# Side-chain replacements in a nanobody against a Clostridium porci response regulator

The target was a response regulator transcription factor from Clostridium porci, possibly a single domain of it: MRVKNEIVISIPGLDMYPERRKIFCNGQKIFLTVKEYELLYLLSANPGKVMTYEQMYENVWKDYAQNIRNSTISYHVNNLKKKISFVLPAALFEIRCVREVGYCLEVNSK

The starting binder was a nanobody (VHH) of 114 residues: QVQLVESGGGLVQAEGSLRLSCLVSGDTSDALFMGWYRQAPGKQREFVARIDSNGLIDYADSVRGRFTISKDNSKKTLYLQMGSLQPEDTAVYYCRLLAYRSYWGQGTQVTVSS

Predicted starting complex, target first:
Amino acid sequence: MRVKNEIVISIPGLDMYPERRKIFCNGQKIFLTVKEYELLYLLSANPGKVMTYEQMYENVWKDYAQNIRNSTISYHVNNLKKKISFVLPAALFEIRCVREVGYCLEVNSK
Amino acid sequence: QVQLVESGGGLVQAEGSLRLSCLVSGDTSDALFMGWYRQAPGKQREFVARIDSNGLIDYADSVRGRFTISKDNSKKTLYLQMGSLQPEDTAVYYCRLLAYRSYWGQGTQVTVSS
């Protein structure tokens, strides 16, 4: 009998189980809105890569008929950052705004 | 550059099945996802299904449970298995790869008769 492989995205201090839509910070389950979760998944699955506002928009909102403003993306990113930093105040990663381009999740070595 | 070529469309009776294929060539190392979109006559192009670089799959609600997306990396081919087809599924189906920019195939026609 084969063990079913589950998709897990892991970076220091953060584990995401996107098939179950669960997220743990140092083993503590946290709750994000749907948009916050999907934005974090995109960033954490692509560490060190700048995700443009267009890529974030197309990945998360999927709807070509709507123009989502960059400020809508920033609103959700700032909210998810606050929720993570409440649980992980000394996180070993940073979600950095790349001015006029998008966001990048960078894993920091200590 | 990336090129996408769809095949497998055609005419099928309601409740029937089809499998679409999308042959991918070029460098896909920066791809975020590959997927299927469709455009029915007189409608805007709409999302159908996608699979991302980690294997995470998502479907539009209208096809969930009836369609299955998959890929075969050795054949560089993306598939869409379409079951329980209805006349409302009639559309041109497009393969898409999203990286720094979008790449689209030319489309393949699917026509579902009642």
């Amino acid at each position: 009998m084969r063990v079913k492989n589950e998709i897990v995205i892991s970076i220091p201090g953060l584990d995401m189980y996107p098939e179950r839509r669960k997220i743990f910070c140092n083993g503590q389950k946290i709750f994000l809105t749907v948009k916050e979760y999907e934005l974090l998944y995109l960033l954490s699955a692509n560490p060190g890569k700048v995700m443009t506002y267009e890529q974030m928009y197309e990945n998360v909102w999927k709807d070509y008929a709507q123009n989502i403003r960059n400020s809508t993306i920033s609103y959700h990113v700032n909210n998810l950052k606050k929720k993570i930093s409440f649980v992980l105040p000394a996180a070993l990663f940073e979600i950095r705004c790349v001015r006029e381009v998008g966001y990048c999740l960078e894993v920091n070595s200590k | 550059q990336v090129q996408l070529v769809e095949s497998g469309g055609g005419l099928v009776q309601a409740e029937g099945s089809l499998r679409l294929s999308c042959l991918v060539s070029g460098d896909t190392s920066d791809a975020l996802f590959m997927g299927w979109y469709r455009q029915a006559p007189g409608k805007q192009r709409e999302f159908v299904a996608r699979i991302d670089s980690n294997g995470l799959i998502d479907y539009a609600d209208s096809v969930r449970g009836r369609f299955t997306i998959s890929k075969d990396n050795s054949k560089k081919t993306l598939y869409l298995q379409m079951g329980s087809l209805q006349p409302e599924d009639t559309a041109v189906y497009y393969c898409r790869l999203l990286a720094y920019r979008s790449y689209w195939g030319q489309g393949t026609q699917v026509t579902v008769s009642s």

The site combined a helical surface of the target, carrying Tyr41, Gln55, Glu58 and Asn59, with loop residues including Ile7, Pro18, Glu19, Lys62 and Tyr64. The nanobody met it with all three CDRs and part of its framework. Numbering runs sequentially along each chain and follows no antibody scheme.

All structures and binding effects described here were inferred by computation, not observed. A script chose the replacements, and each design was compared with its parent, the best design up to that point.

## L56N

With L56N in the binder, the complex was predicted to be far less stable. Leu56, in CDR2, had nestled against the target's Ile7, Pro18, Glu19 and Tyr41, and with asparagine there the model could not place the binder reliably. Asparagine is close to leucine in size, but its amide needs hydrogen-bond partners, which this largely nonpolar patch probably could not supply. The starting design remained the parent.

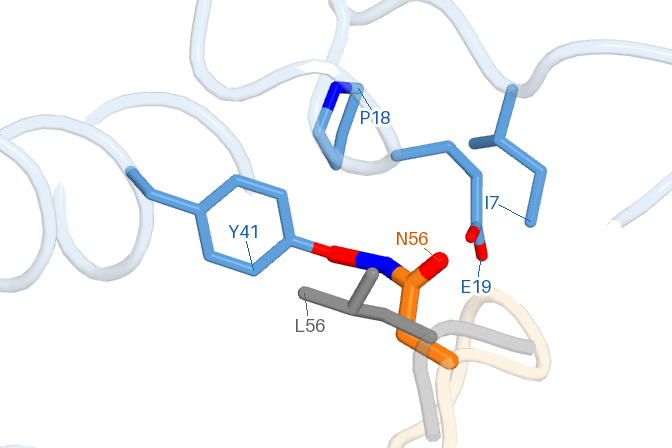
L56N is shown with the target's Ile7, Pro18, Glu19 and Tyr41, with the old side chain in gray, the new one in orange and target residues in blue. Dashes in these pictures mark polar contacts in a single prediction; the text follows the consensus of the predictions, so the two can differ.

## L56T and R96I

Introduced together, L56T and R96I produced a large loss in predicted binding. Threonine shortened the side chain facing the patch around target Tyr41, while isoleucine removed the CDR3 charge that had formed a salt bridge with target Glu58. No dependable binding mode emerged. Either replacement could have been responsible, and neither was kept.

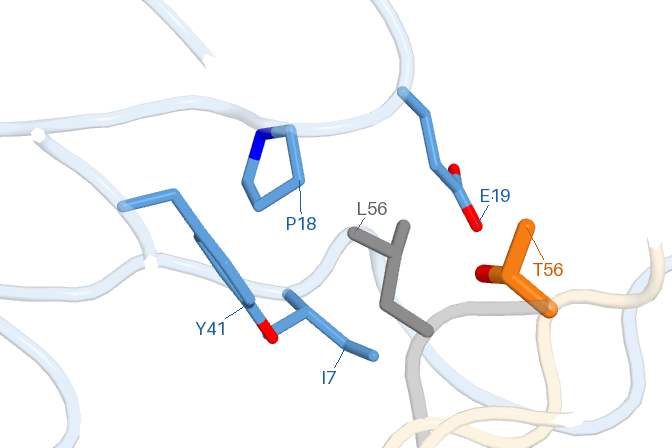
L56T is shown with the target's Ile7, Pro18, Glu19 and Tyr41.

## I57L and Y100R

As a result of I57L and Y100R, predicted affinity rose, and this design became the parent. Position 57, in CDR2, had no lasting contact with the target as either isoleucine or leucine. In CDR3, Tyr100 had grazed target Gln55, and Arg100 grazed both Thr52 and Gln55.

Elsewhere, the binder's framework Tyr37 gained a hydrogen bond to the backbone of target Lys62, while binder Asp58 stopped packing against that lysine. The binder may have settled a little differently, but the gain could not be assigned to either replacement alone.

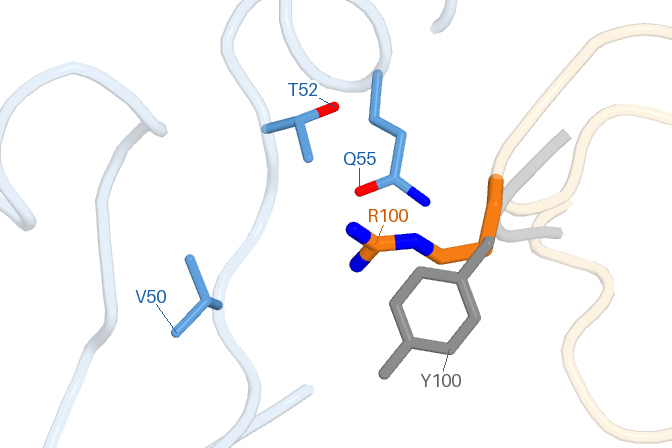
Y100R is shown with the target's Val50, Thr52 and Gln55.

## R100T

Against the target, the R100T form was predicted to perform on a par with the parent. Threonine gave up the glancing contact with target Thr52 and still brushed Gln55. Neither arginine's length nor its charge seemed to matter much at this edge of the interface. The parent kept Arg100.

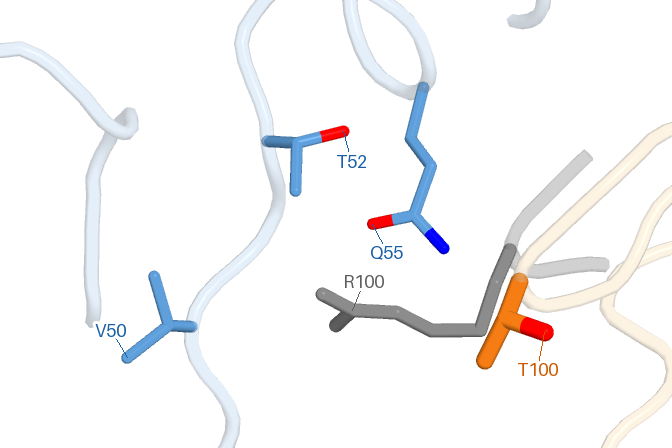
R100T is shown with the target's Val50, Thr52 and Gln55.

## R96W

Once the binder acquired R96W, the modelled complex was much less stable. Arg96 had been paired with target Glu58, and the tryptophan design found no well-defined position on the target. A rigid, neutral indole cannot replace a guanidinium in a salt bridge, so the lost charge, the added bulk or both probably accounted for the drop. Unlike the earlier R96I, this replacement stood alone, and it tied a loss directly to position 96. Arginine stayed.

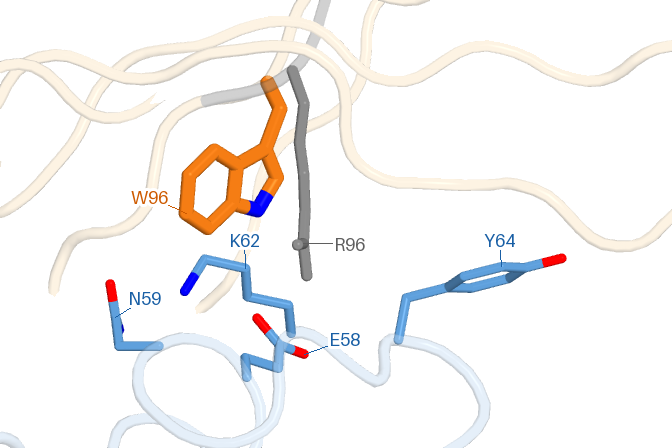
R96W is shown with the target's Glu58, Asn59, Lys62 and Tyr64.

## F33R

Placed in the parent, F33R produced a steep fall in computed binding. The ring of Phe33, in CDR1, had rested against target Asn59, and without it the docking became uncertain. Arginine might look attractive with target Glu58 nearby, but it exchanged a flat nonpolar surface for a flexible, charged chain that is costly to bury. It also added positive charge to a binding face already carrying Arg50 and Arg96. Phe33 was retained.

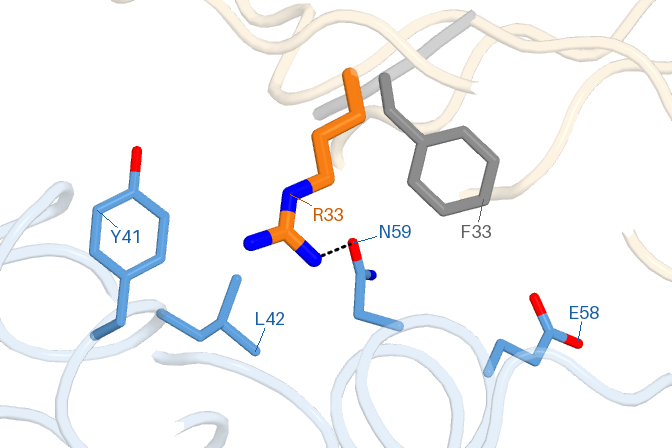
F33R is shown with the target's Tyr41, Leu42, Glu58 and Asn59.

## D52L and L56I

With D52L and L56I, much of the predicted affinity was lost. Both CDR2 residues had touched target Tyr41, Asp52 through a hydrogen bond and Leu56 through nonpolar contact that extended to Ile7, Pro18 and Glu19. Leucine at 52 could not make that bond, and isoleucine at 56 moved the side-chain branch closer to the backbone. The model offered no trustworthy complex, the two effects could not be separated, and the pair was dropped.

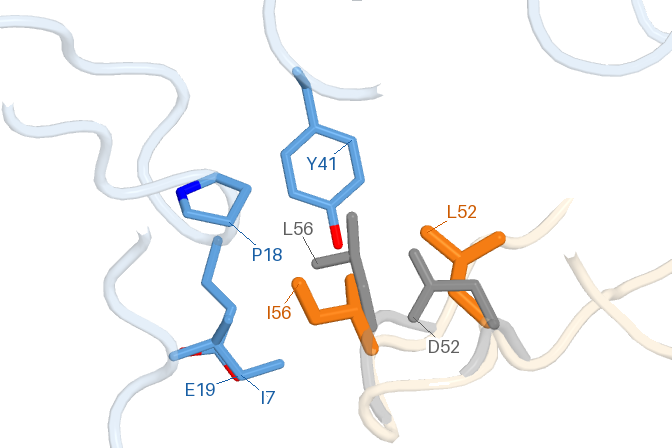
The L56I and D52L design is laid onto the parent's pose, with the target's Ile7, Pro18, Glu19 and Tyr41.

## L98K

The L98K form performed worse than the parent in the prediction. Leu98, in CDR3, had only skimmed the target's Gln55, Glu58 and Asn59. Lysine did visibly more, forming salt bridges with Glu54 and Glu58 and lying against Gln55 and Glu58, and binder Asp52 also came to rest against target Tyr41.

However, binder Tyr37 lost its hydrogen bond to the target's Lys62 backbone, and binder Trp104 lost contact with target Tyr64. Exposed salt bridges often yield little once the cost of shedding water is paid, and here they apparently failed to offset a poorer fit along the framework. Leu98 stayed.

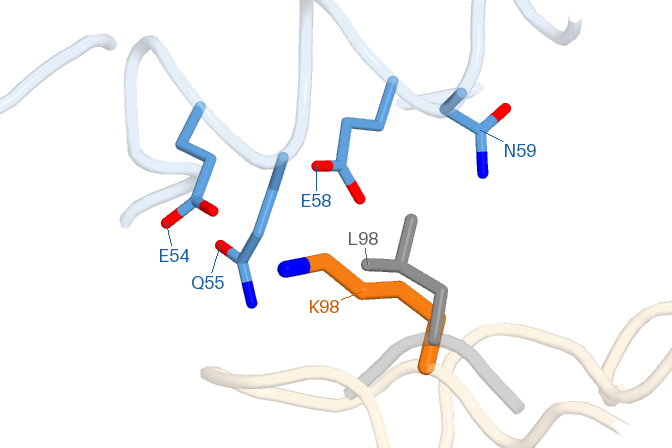
L98K is shown with the target's Glu54, Gln55, Glu58 and Asn59.

## R100E

With R100E, the complex was expected to be about as stable as before. Glutamate kept only a light touch on target Gln55, where arginine had also reached Thr52. Binder Asp52 gained packing against target Tyr41, and binder Trp104 lost its contact with Tyr64. Positive, neutral and negative side chains had now proved about equivalent at position 100, which argued against arginine's charge as the source of the earlier gain. The parent was unchanged.

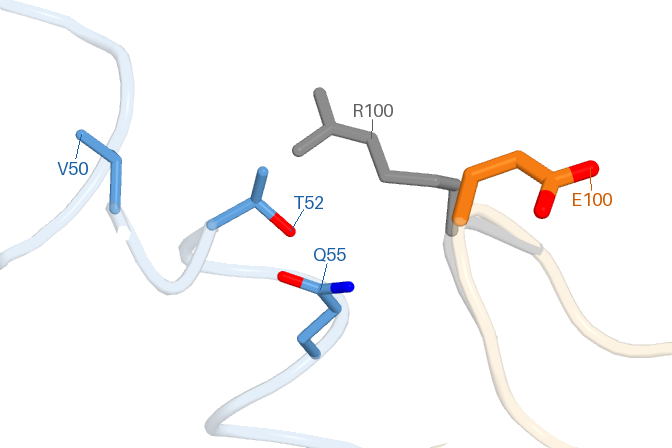
R100E is shown with the target's Val50, Thr52 and Gln55.

## D52N and R96E

Introduced into the parent, D52N and R96E produced a severe loss in predicted binding, and no convincing complex formed. Asparagine kept the shape of Asp52, the hydrogen-bond partner of target Tyr41, but removed its charge. Glutamate at 96 turned the salt bridge with target Glu58 into a potential repulsion. That reversal might have sufficed, so the design said little about asparagine itself. Both replacements were discarded.

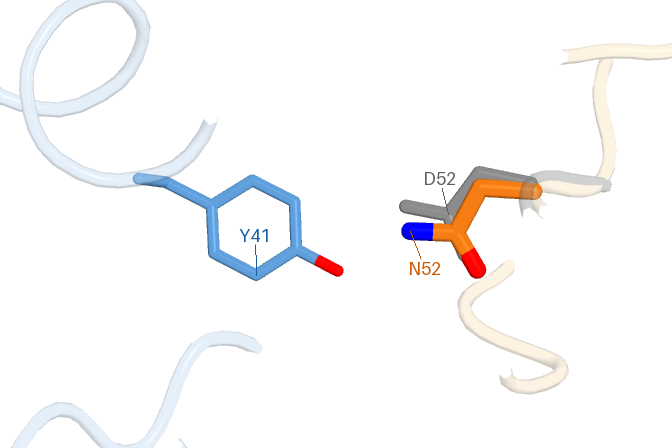
D52N is shown with target Tyr41, the variant being laid onto the parent's pose.

## R50G

As a result of R50G, computed affinity fell sharply. Arg50, in CDR2, had hydrogen-bonded to the backbone of target Asn59 and lain against Asn59 and Lys62. Glycine removed the close approach of like charges with Lys62, but it removed the bond and the packing too, and the binder's placement became unreliable. Those contacts, and perhaps the support the side chain gave its neighbours, seemed to outweigh any repulsion. Arg50 was kept.

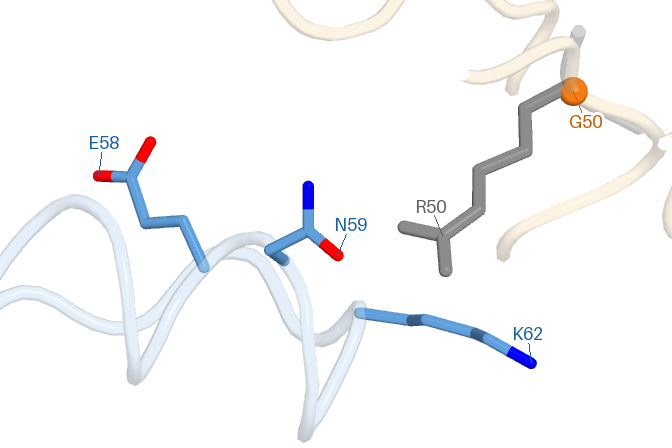
The R50G design is laid onto the parent's pose, with the target's Glu58, Asn59 and Lys62.

## D52A

Against the target, the D52A form was predicted to perform far worse than the parent. Alanine removed the carboxylate that had hydrogen-bonded to target Tyr41, and no clear binding mode remained. Because nothing else changed, this design showed that position 52 mattered in its own right, plausibly through that bond. It was not carried forward.

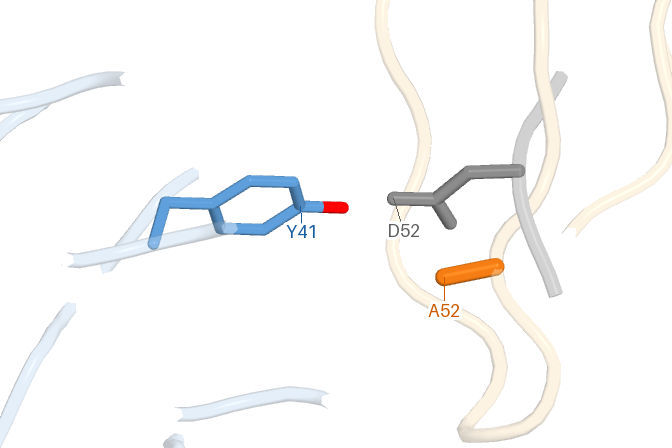
D52A is shown with target Tyr41.

## D52S

With D52S in the binder, the predicted complex was far less stable, and its geometry could not be settled. Serine can form hydrogen bonds, but it is shorter than aspartate and uncharged. Polarity alone was therefore not enough, and the link to target Tyr41 probably depended on the reach or charge of the carboxylate. Asp52 stayed.

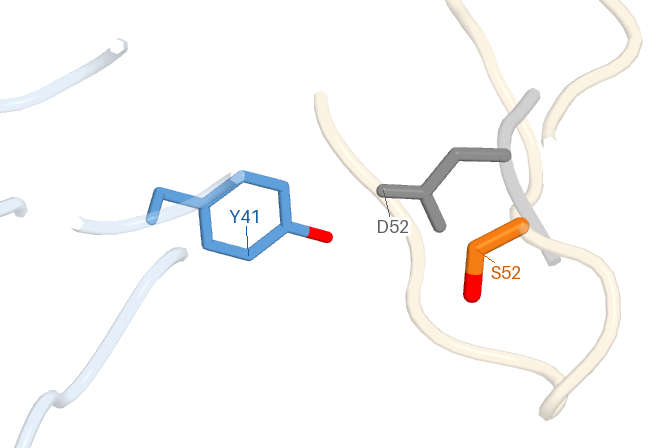
D52S is shown with target Tyr41.

## N54D

Brought into the parent, N54D produced a large drop in modelled binding. Asn54, in CDR2, had also hydrogen-bonded to target Tyr41, and the aspartate design could not be docked with any certainty. Aspartate has nearly the same shape, but it lacks the amide's ability to donate a hydrogen bond, and it put another negative charge near binder Asp52. Either difference could have upset the arrangement around the tyrosine, and asparagine was retained.

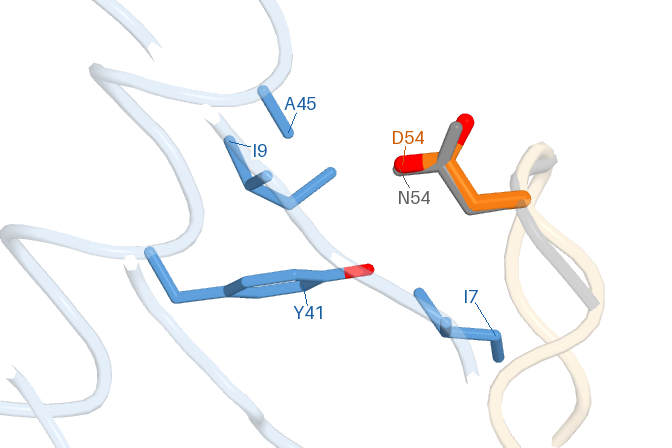
The N54D design is laid onto the parent's pose, with the target's Ile7, Ile9, Tyr41 and Ala45.

## M34V

Through M34V, predicted affinity was gained, and this design became the parent. Neither methionine nor valine at this CDR1 position made a persistent target contact. The change at the interface was that binder Asp52 now packed against target Tyr41. Position 34 usually points into the core of a nanobody, so valine may have adjusted how the loops sat. The contacts alone did not explain the gain, since the same packing had appeared with L98K and R100E without one.

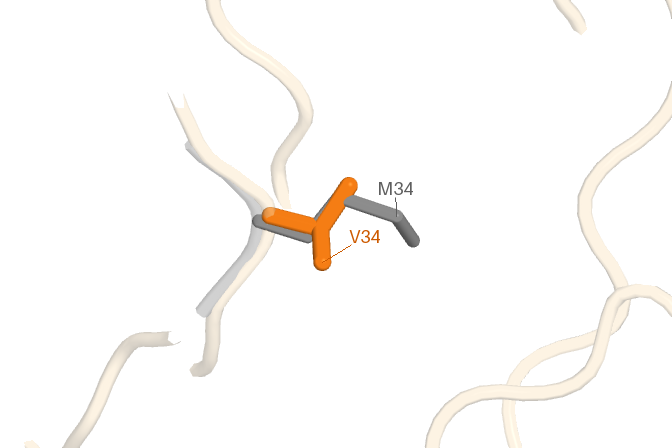
M34V is shown with no target residue close enough to be drawn.

## G55P

The G55P form fared far worse than the parent in the computation. Gly55 had made only fleeting contact with target Ile7, yet with proline the binder had no reliable placement. Glycine permits backbone angles that proline forbids, and this one lay in the CDR2 turn between Asn54 and Leu56, both of which touched target Tyr41. A distorted turn was the likely cause, and glycine was kept.

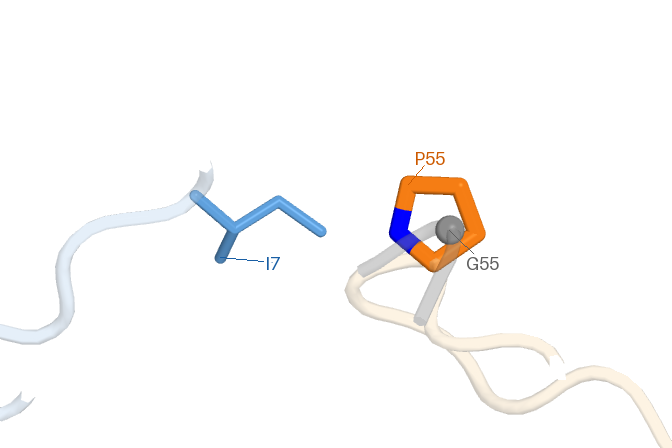
G55P is shown with target Ile7.

## S102A

Once the binder acquired S102A, the complex was predicted to be more stable, and this design became the parent. Ser102, in CDR3, had hydrogen-bonded to target Glu58, whereas alanine made no sustained target contact. In exchange, binder Tyr37 formed a hydrogen bond to Glu58 and binder Phe33 packed against it. Removing the serine hydroxyl may have freed the glutamate to sit with better partners, so giving up a hydrogen bond need not be a net cost.

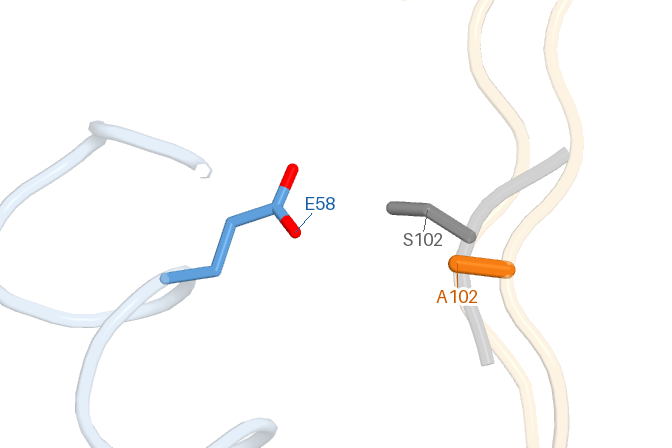
S102A is shown with target Glu58.

## L98I

Introduced into the parent, L98I produced a large loss in predicted binding. By this stage Leu98 lay against target Glu58, and isoleucine did the same, so the contacts did not explain the result. Branching next to the backbone may have strained CDR3. Taken with L98K, this suggested that the position depended on leucine's particular shape, and Leu98 stayed.

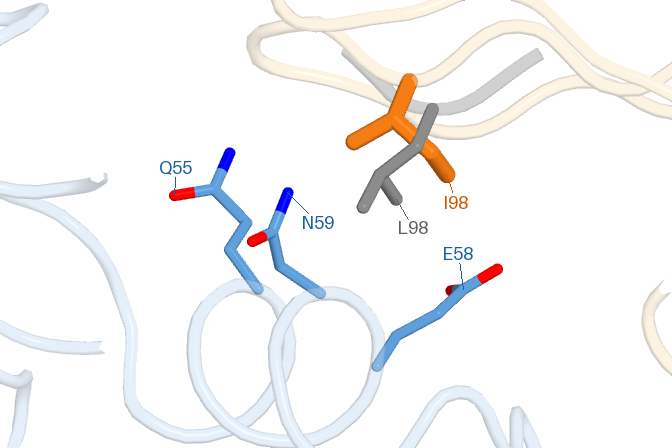
L98I is shown with the target's Gln55, Glu58 and Asn59.

## L56Q

As a result of L56Q, predicted affinity dropped steeply, and the model no longer settled on a complex. Glutamine had the length to reach the target's Ile7, Pro18, Glu19 and Tyr41, but it offered a polar amide where leucine had offered hydrocarbon. Together with L56N, this pointed to a need for nonpolar packing at position 56. The replacement was not kept.

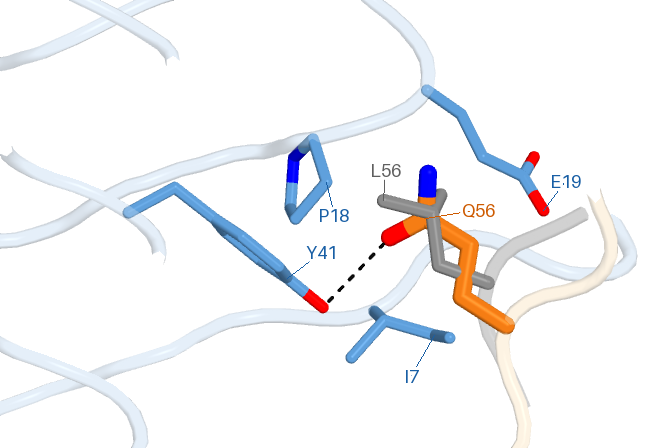
L56Q is shown with the target's Ile7, Pro18, Glu19 and Tyr41.

## The final design

The best design overall was the one made with S102A, which also carried M34V, I57L and Y100R: QVQLVESGGGLVQAEGSLRLSCLVSGDTSDALFVGWYRQAPGKQREFVARIDSNGLLDYADSVRGRFTISKDNSKKTLYLQMGSLQPEDTAVYYCRLLARRAYWGQGTQVTVSS

It was predicted to bind far better than the starting nanobody, and its interface was modelled with confidence. None of the retained replacements made a firm target contact itself, so they probably helped by improving how other residues sat.

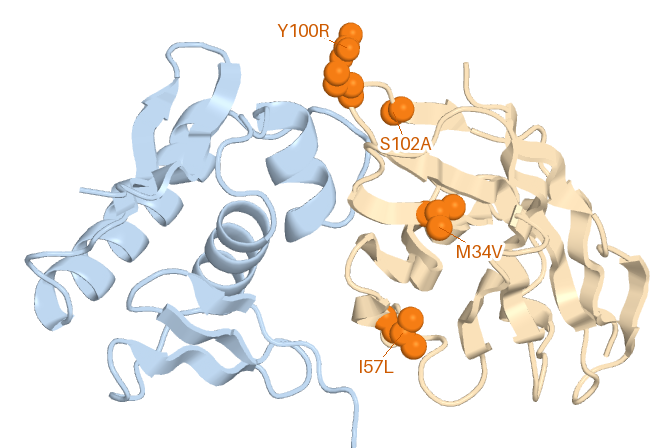
The whole final complex is shown with the target in pale blue, the binder in pale orange and the side chains that differ from the start as orange spheres.

## What this target wants from a binder

Around target Tyr41, the predictions favored an intact CDR2, with a carboxylate at 52 and an amide at 54 for hydrogen bonding, glycine at 55, and leucine at 56 to cover Ile7, Pro18, Glu19 and the tyrosine itself. Around target Glu58 and Asn59, they favored Arg96 for the salt bridge, Arg50 for the backbone hydrogen bond, and Phe33 and Leu98 for packing. Alanine was preferred to serine at 102, with Tyr37 bonding to Glu58 instead. Behind the interface, valine was preferred to methionine at 34, while position 100 accepted arginine, threonine or glutamate about equally.

Other contacts in the final model were never tested by replacement. Binder Leu32 met target Met51 and Gln55, and the backbone of binder Ala99 bonded to Gln55. Binder Phe47 and Asp58 held target Lys62, although Asp58 also sat near the like charge of target Glu38. The binder's Tyr37, Arg45 and Trp104 lay against target Tyr64.

The predictions argued against polar amides at 56, small side chains at 50 or 52, aspartate at 54, proline at 55, arginine at 33, loss of the arginine at 96, and lysine or isoleucine at 98. They favored preserving these well-fitted side chains and seeking gains at the positions beside and behind them.